# Tuning a nanobody against a Ferrimonas DUF1488 protein

The target is a DUF1488 domain-containing protein from Ferrimonas: MNQQILFNDLLDIKWQQGTVAFSAQWGGSSVLCLIGIDQLAKRSGQTIGNAEQAGVVFEQLRFELEEEAEILIEDEAFDAQGRIWLGHPAC

The starting nanobody, numbered sequentially along its chain: QVQLQESGGGLVQAGGSLRLSCAASGRTSRINTMGWFRQAPGKEREFVAAVVWSSGTTYYADSVKGRFTISRDNAKNTVFLQMNSLKPEDTAVYYCAGKLVSSDRLSPGWYLYWGKGTQVTVSS

Computed backbone of the complex, before any changes:
């Protein structure tokens, strides 16, 4: 497959739902990628108290988060809604 | 896409040894790093050891350094944890885990694939 995966830099931070969403283009199709804010805190070791902080922490980890999302897209590891979820749900 | 199965846990006396195995199956070619984590009752899951699949570079928690050795068998997609000089505080469920990203991050949040765990109990 020669399809490229291209991420834009726009984040959709839904504080009440506890998620950060970002998008990739894969072969002309949009792919929604998501990570829980608690997962961002766990991965970074930082406390996240609001949406602005969630965005800052995401940007600190962006390279690794996009690397993970890219691999999962290539492996077609989509959920039932065609989305890519990073990491584990918080316990 | 990836299934991890641990084996080799059990009951052992302090000072003894166990060797844990983790067989990976499914779409394993994208795994960058395999690791072992452990969780004692009422405690958070903690890092034990990891090996980068391509380079063989290893990492160990300070608490196990010198006593535990992680190794791999590329042909069998299997990772091992040799545990020597076991102490009662090593008692935990041990989990095999796989990480996709190439960074040296060891926090369990970065590991996507997890086995169901194998119990290790070290008696005095």
């Amino acid at each position: 497959m020669n399809q490229q995966i291209l991420f834009n830099d726009l984040l959709d931070i839904k504080w009440q739902q506890g998620t950060v969403a970002f998008s990739a283009q894969w072969g002309g199709s949009s792919v929604l990628c998501l990570i829980g804010i608690d997962q961002l805190a766990k991965r970074s070791g930082q406390t996240i108290g609001n949406a602005e902080q969630a965005g800052v922490v995401f940007e600190q980890l962006r390279f690794e988060l996009e690397e993970e999302a890219e691999i999962l897209i290539e492996d077609e590891a989509f959920d039932a809604q065609g989305r890519i979820w990073l990491g584990h749900p918080a316990c | 896409q990836v299934q991890l199965q641990e084996s080799g846990g059990g009951l052992v006396q302090a000072g003894g040894s166990l060797r844990l195995s983790c067989a990976a199956s499914g779409r394993t070619s994208r795994i960058n790093t395999m690791g072992w984590f452990r969780q004692a009752p009422g405690k958070e899951r903690e890092f034990v050891a990891a090996v980068v699949w391509s380079s063989g570079t290893t990492y160990y928690a300070d608490s196990v350094k010198g006593r535990f050795t992680i190794s791999r068998d590329n042909a069998k997609n299997t990772v091992f944890l040799q545990m020597n000089s076991l102490k009662p505080e090593d008692t935990a469920v041990y989990y095999c885990a796989g990480k996709l990203v190439s960074s040296d991050r060891l926090s369990p949040g970065w590991y996507l694939y997890w086995g169901k765990g194998t119990q290790v109990t070290v008696s005095s």

All structures and effects on binding described here are computed, not measured.

## Along the target's acidic helix

The first design carries R27S+S102T. The binder's Arg27, in CDR1, only grazes the target's Asp75, while Ser102, in CDR3, hydrogen-bonds to the target's Glu67 through backbone and side chain. True or false: with these swaps, the nanobody no longer binds as well as the starting sequence.

False; it is predicted to bind better. Ser27 has no lasting contact, and Thr102 keeps the hydrogen bonds while also packing against Glu67. Threonine's extra methyl group may help, but either swap could be responsible. This becomes the parent sequence, the best so far and the base for further swaps.

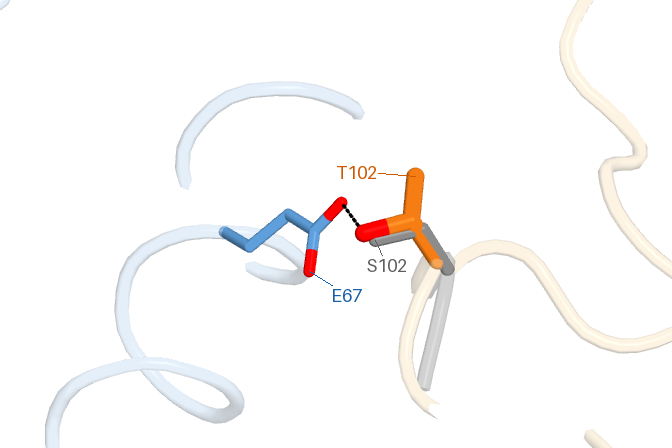
S102T beside Glu67, with the old side chain in gray, the new one in orange and target residues in blue. Throughout, dashed lines are the polar contacts of just the one model drawn; only those that persist from model to model count as bonds in the text.

Would you expect R105L, which replaces a CDR3 arginine salt-bridged to the target's Glu64, to loosen the binder's hold?

Yes, the modelled hold loosens sharply. Leu105 finds no steady partner, and the binder's Thr102 loses its contacts with Glu67 too. The charge pair probably anchors this stretch of loop, a job leucine cannot do. The parent sequence stays.

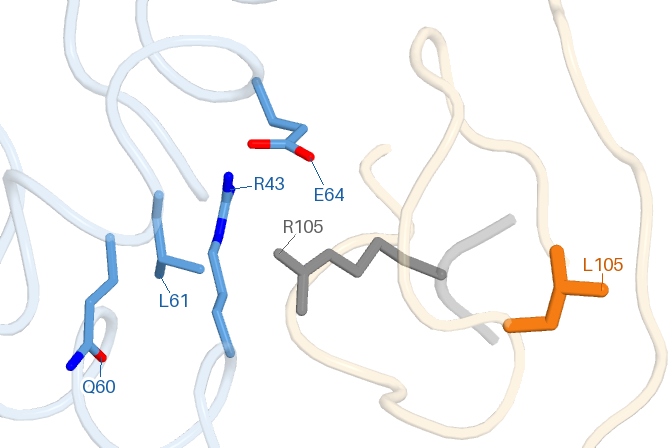
R105L with the target's Arg43, Gln60, Leu61 and Glu64.

In CDR3, Leu100 rests on the target's Ile71 and Leu72, and Thr102 bonds to and packs against Glu67. What is the expected outcome of L100M+T102S?

Probably much weaker binding, so neither swap is kept. Met100 touches Ile71 but not Leu72, and Ser102 keeps only the hydrogen bonds, though the binder's Arg30 gains packing on the target's Glu74. Flexible methionine may fit this hydrophobic patch less snugly than branched leucine, but the pair leaves the cause open.

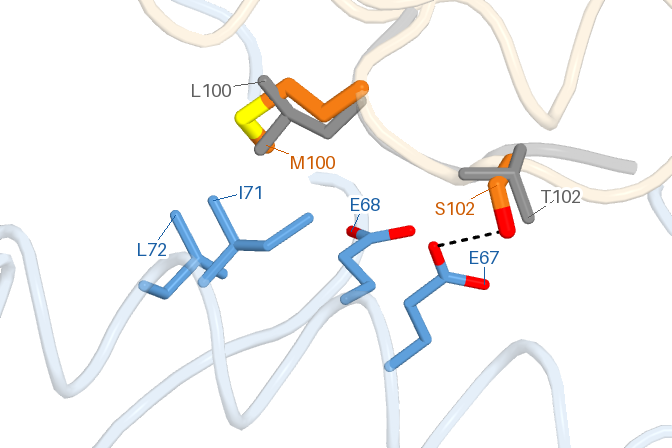
L100M+T102S with the target's Glu67, Glu68, Ile71 and Leu72.

## Aromatic contacts and CDR1

Tyr113, at the end of CDR3, lies against the target's Pro89. Which binds more tightly, the Y113K design or the parent sequence?

The parent sequence, by a wide predicted margin. With Lys113, the nanobody has no reliable placement on the target. Aromatic rings pack well against proline, although so modest a contact hardly explains so large a loss.

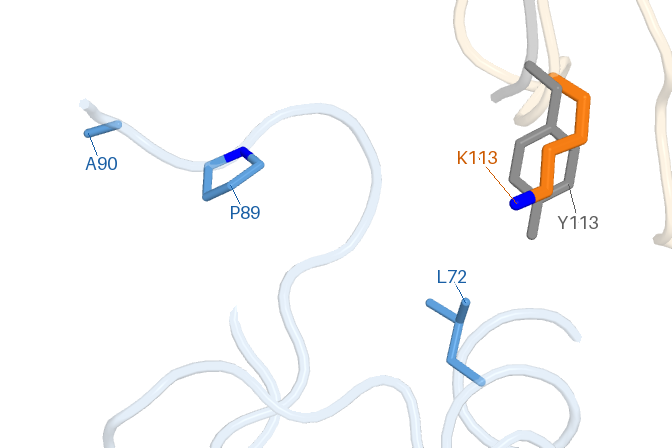
Y113K with the target's Leu72, Pro89 and Ala90.

The binder's Arg30, in CDR1, packs on the target's Ile71 and forms salt bridges with Glu74 and Asp75. Trp110, in CDR3, hydrogen-bonds to the backbone of the target's Arg43 and packs against Arg43, Leu61, Glu64 and Leu65. Does R30S+W110Y clear the bar set by the parent sequence?

No, its predicted binding falls far short, and no convincing complex emerges. Serine gives up the charge and tyrosine has a smaller ring, so either could be the cause.

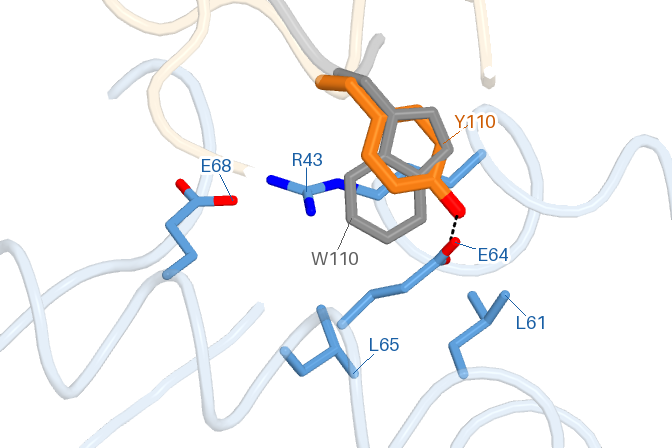
W110Y with the target's Arg43, Leu61, Glu64, Leu65 and Glu68.

## CDR3 at Glu64 and Glu67

The binder's Thr102 bonds to and packs on the target's Glu67, while Ser103 simply rests against Glu64. What consequence does T102S+S103N have?

Predicted binding becomes stronger. Ser102 keeps the hydrogen bonds to Glu67, and Asn103 both packs on Glu64 and hydrogen-bonds to it. The binder's Val101 and Arg105 now pack on Glu64 as well. Asparagine's amide plausibly reaches the carboxylate better than serine's short hydroxyl, though two swaps are in play. The parent sequence now carries R27S+S103N, with serine back at 102.

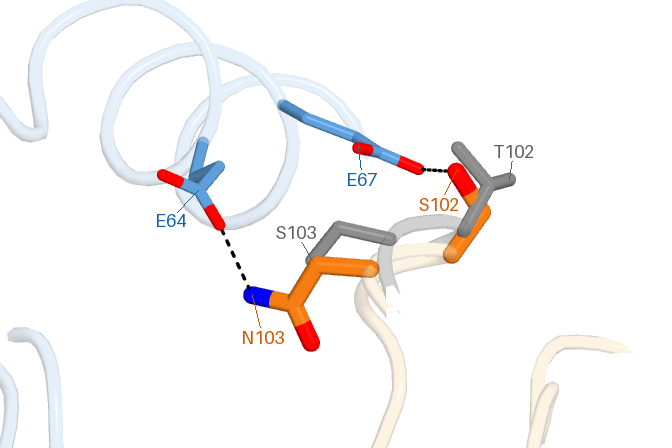
T102S+S103N with the target's Glu64 and Glu67.

## From the target's end loop to its helices

Leu112, in CDR3, sits against the target's Gly87 and His88. True or false: with L112Y, the nanobody no longer binds as well as the parent sequence.

False; it is predicted to bind about as well. Tyr112 keeps Gly87 and trades His88 for the target's Leu72. There seems to be room for a ring here, but with no clear gain, leucine stays.

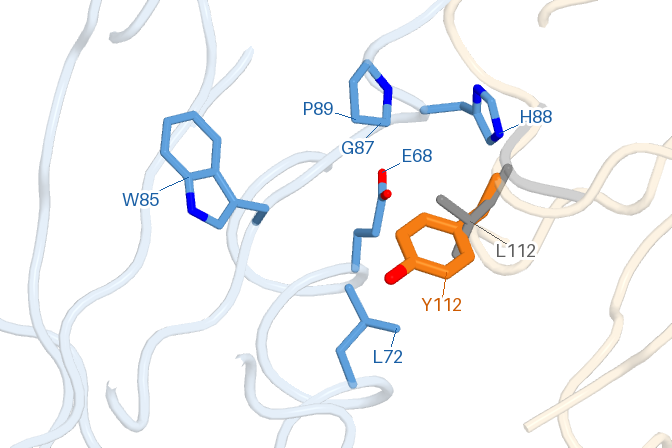
L112Y with the target's Glu68, Leu72, Trp85, Gly87, His88 and Pro89.

The binder's Ser102 hydrogen-bonds to the target's Glu67, and Trp110 nestles among Arg43, Leu61, Glu64 and Leu65. Would you expect S102V+W110A to loosen the hold?

Yes, drastically in the prediction, which yields no dependable binding mode. Valine lacks serine's hydroxyl, and alanine leaves the space of an entire indole ring empty. Their separate costs are unknown, and both are dropped.

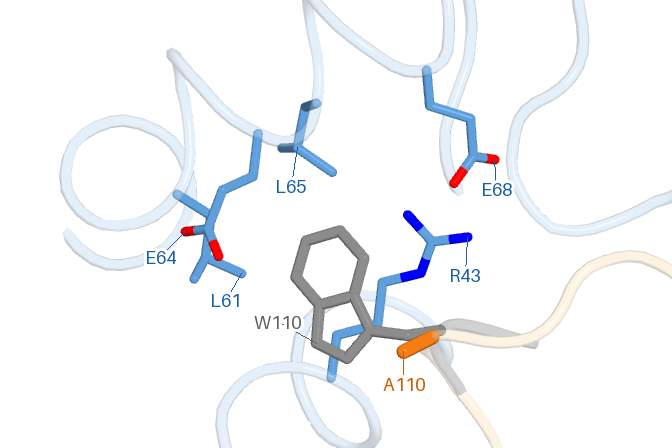
W110A overlaid on the parent's pose, with the target's Arg43, Leu61, Glu64, Leu65 and Glu68.

What is the expected outcome of W110D+L112M, which replaces that same tryptophan along with the leucine touching the target's Gly87 and His88?

Probably greatly diminished binding, with the nanobody's position left uncertain. Asp110 would bring a negative charge close to the target's Glu64 and two leucines, which looks unfavorable. The share due to Met112 cannot be separated out, and the parent sequence stands.

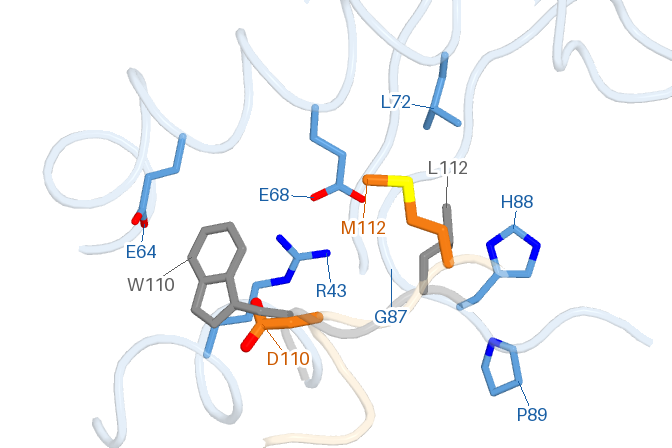
W110D+L112M with the target's Arg43, Glu64, Glu68, Leu72, Gly87, His88 and Pro89.

R30F+W110Y changes the arginine paired with the target's Glu74 and Asp75, plus the tryptophan bonded to its Arg43 backbone. Which binds more tightly, this design or the parent sequence?

The parent sequence is heavily favored in the prediction, and the new design does not dock convincingly. Phenylalanine might cover the target's Ile71 but cannot form salt bridges. Since Tyr110 again comes with a change at 30, neither can be judged alone.

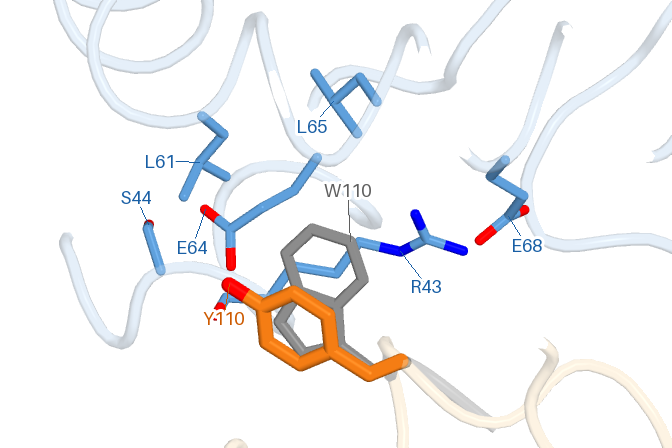
W110Y overlaid on the parent's pose, with the target's Arg43, Ser44, Leu61, Glu64, Leu65 and Glu68.

The binder's Leu100 covers the target's Ile71 and Leu72, and in this parent sequence Tyr113 just brushes Leu72. Does L100R+Y113I at least match the parent?

No, its predicted binding is far weaker. Arg100 keeps Ile71 and gains a salt bridge to the target's Asp75, but leaves Leu72. Ile113 has no steady contact, and the binder's Val101 slips off Glu64. The new charge pair apparently cannot make up for what the two swaps cost.

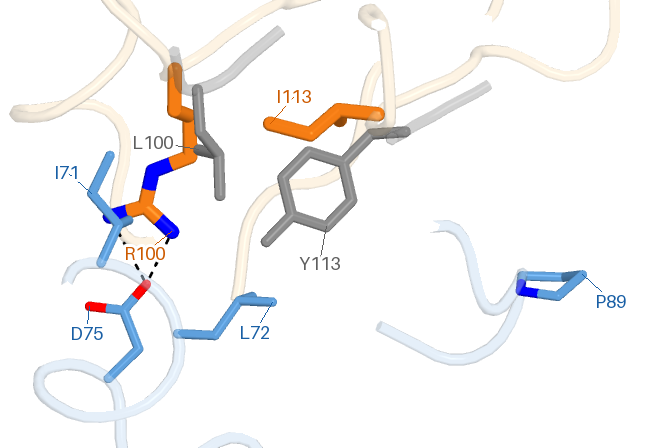
L100R+Y113I with the target's Ile71, Leu72, Asp75 and Pro89.

## Around the target's Arg43

Gly109, in CDR3, makes a backbone hydrogen bond to the target's Arg43. What consequence does G109S have?

Binding is predicted to strengthen. Ser109 keeps that bond, adds a backbone hydrogen bond to the target's Gln39, and packs against Lys42 and Arg43. A small side chain probably fills space that glycine leaves open, and may also steady the loop. The parent sequence becomes R27S+S103N+G109S.

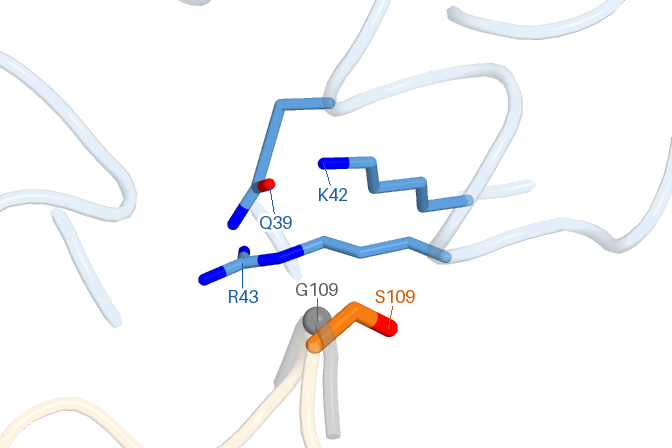
G109S with the target's Gln39, Lys42 and Arg43.

Next door, Trp110 still bonds to the target's Arg43 backbone and packs on Arg43, Leu61, Glu64 and Leu65. True or false: with W110K, the nanobody no longer binds as well as the parent sequence.

True; predicted binding is much poorer, with no trustworthy pose. This lone swap shows that position 110 matters in itself. Lysine could in principle pair with Glu64, but a thin, charged chain seems a poor substitute for a broad ring against leucines.

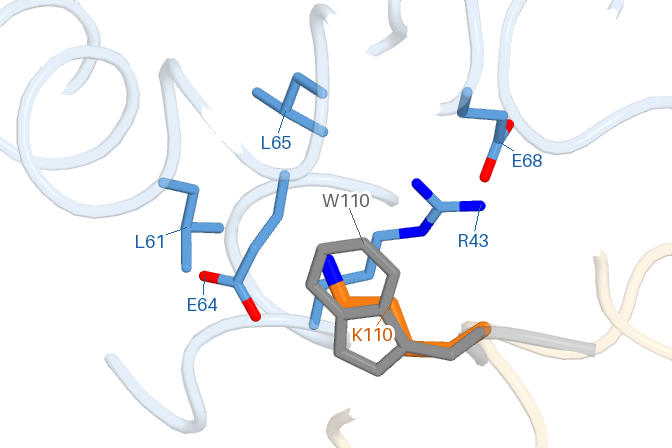
W110K overlaid on the parent's pose, with the target's Arg43, Leu61, Glu64, Leu65 and Glu68.

Would you expect W110F, which puts a different aromatic residue in that same site beside the target's Arg43, to loosen the hold?

Yes, and severely in the prediction, which again fails to settle on a complex. Phenylalanine is smaller and lacks the indole NH that can donate a hydrogen bond. Aromatic character is evidently not enough, so tryptophan stays.

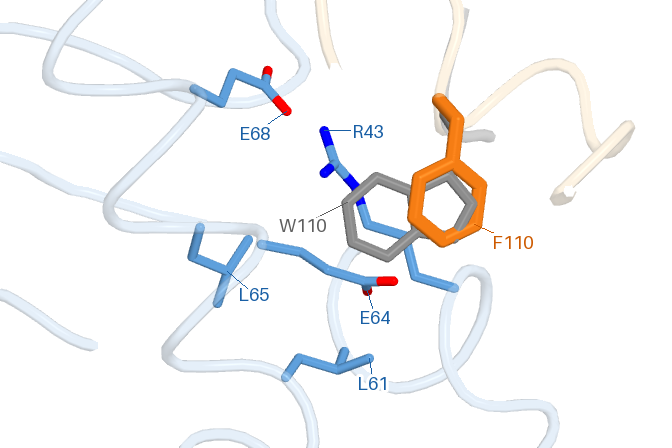
W110F with the target's Arg43, Leu61, Glu64, Leu65 and Glu68.

## Across the helix from Glu64 to Asp75

The binder's Arg30 lies over the target's Ile71 and pairs with Glu74 and Asp75. What is the expected outcome of R30E?

Probably far weaker binding, with no well-defined pose, so the arginine remains. Glutamate removes the salt bridges and would face two like charges. All the replacements tried here lack a positive charge, though only this one is tested alone.

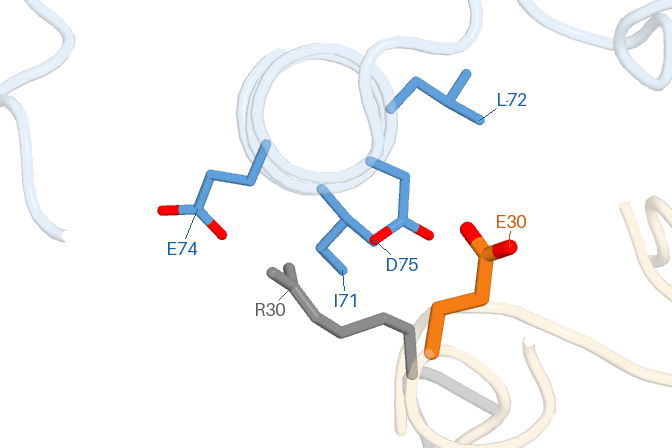
R30E overlaid on the parent's pose, with the target's Ile71, Leu72, Glu74 and Asp75.

The binder's Asn103 packs on the target's Glu64 and hydrogen-bonds to it. Which binds more tightly, the N103T design or the parent sequence?

The parent sequence does, according to the prediction. Thr103 keeps the packing but loses the hydrogen bond. The binder's Arg105 also stops packing on Glu64, while Leu112 picks up the target's Leu72. Threonine, like serine, seems too short to bond here, which supports a role for asparagine in the earlier gain.

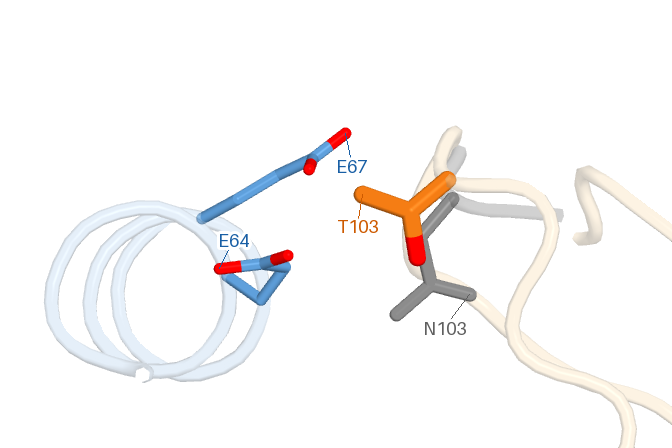
N103T with the target's Glu64 and Glu67.

Does L100K, replacing the leucine on the target's Ile71 and Leu72, give a binder at least as good as the parent sequence?

No, it is predicted to be much worse. Lys100 holds Ile71 and forms a salt bridge with Asp75, but gives up Leu72. Elsewhere, the binder's Val101 leaves Glu64 and Ser109 loses its bond to Gln39. Methionine, arginine and lysine all miss Leu72, suggesting that covering it is worth more than an extra charge pair.

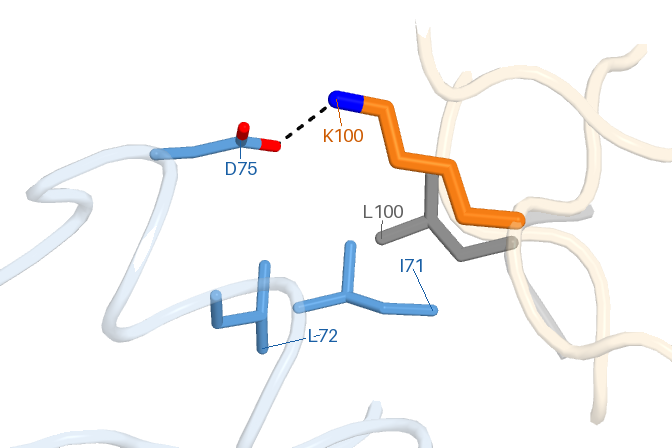
L100K with the target's Ile71, Leu72 and Asp75.

## The CDR3 aromatics

The binder's Trp110 is bonded to the target's Arg43 backbone and packed against the neighboring helix, while Tyr113 rests on Pro89. What consequence does W110Q+Y113W have?

Predicted binding becomes much weaker, and no credible complex forms. Glutamine can donate a hydrogen bond but lacks tryptophan's broad surface. Every other design without Trp110 fares similarly, so this says little about Trp113. Neither swap is kept.

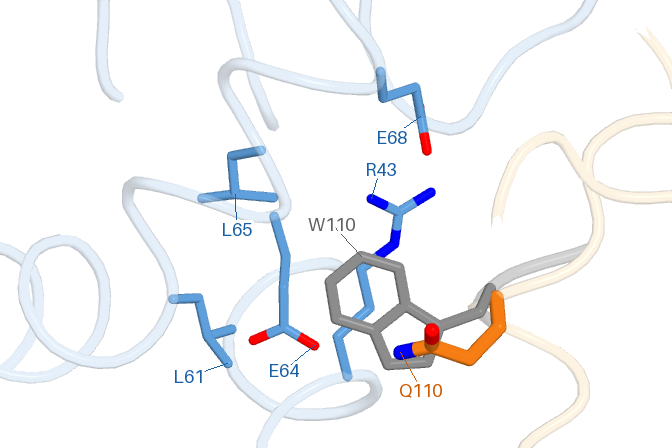
W110Q overlaid on the parent's pose, with the target's Arg43, Leu61, Glu64, Leu65 and Glu68.

## What this target wants

The best design overall carries R27S+S103N+G109S, with a confidently modelled interface and predicted binding far better than the starting nanobody's.

Its sequence is: QVQLQESGGGLVQAGGSLRLSCAASGSTSRINTMGWFRQAPGKEREFVAAVVWSSGTTYYADSVKGRFTISRDNAKNTVFLQMNSLKPEDTAVYYCAGKLVSNDRLSPSWYLYWGKGTQVTVSS

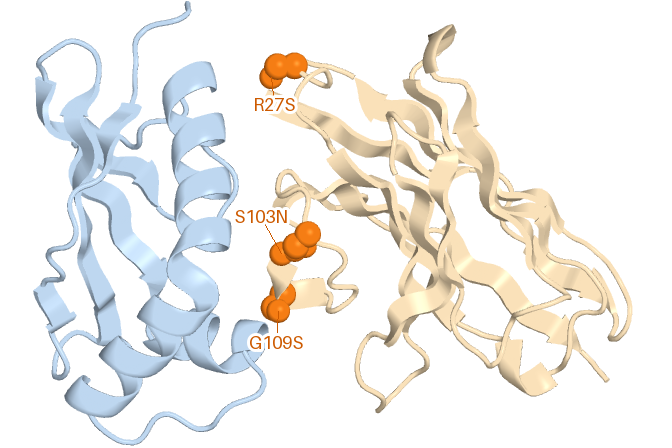
The final complex, with the target in pale blue, the binder in pale orange and side chains that differ from the start as orange spheres.

The predictions favor a CDR3 anchored by tryptophan at 110, against the target's Arg43, Leu61, Glu64 and Leu65, and by leucine at 100, covering Ile71 and Leu72. Along the acidic helix, they favor positive charges and hydrogen-bond donors: the binder's Arg30 for Glu74 and Asp75, Arg105 and Asn103 for Glu64, and serine or threonine at 102 for Glu67. Serine is preferred over glycine at 109, beside the target's Gln39, Lys42 and Arg43. Position 112 accepts leucine or tyrosine, and tyrosine is the safest choice at 113.

The predictions argue against replacing Trp110, even with another aromatic, removing the charge at 30 or 105, or putting lysine at 113. Acidic as this helix is, they also disfavor a positive charge at 100, where it displaces hydrophobic packing.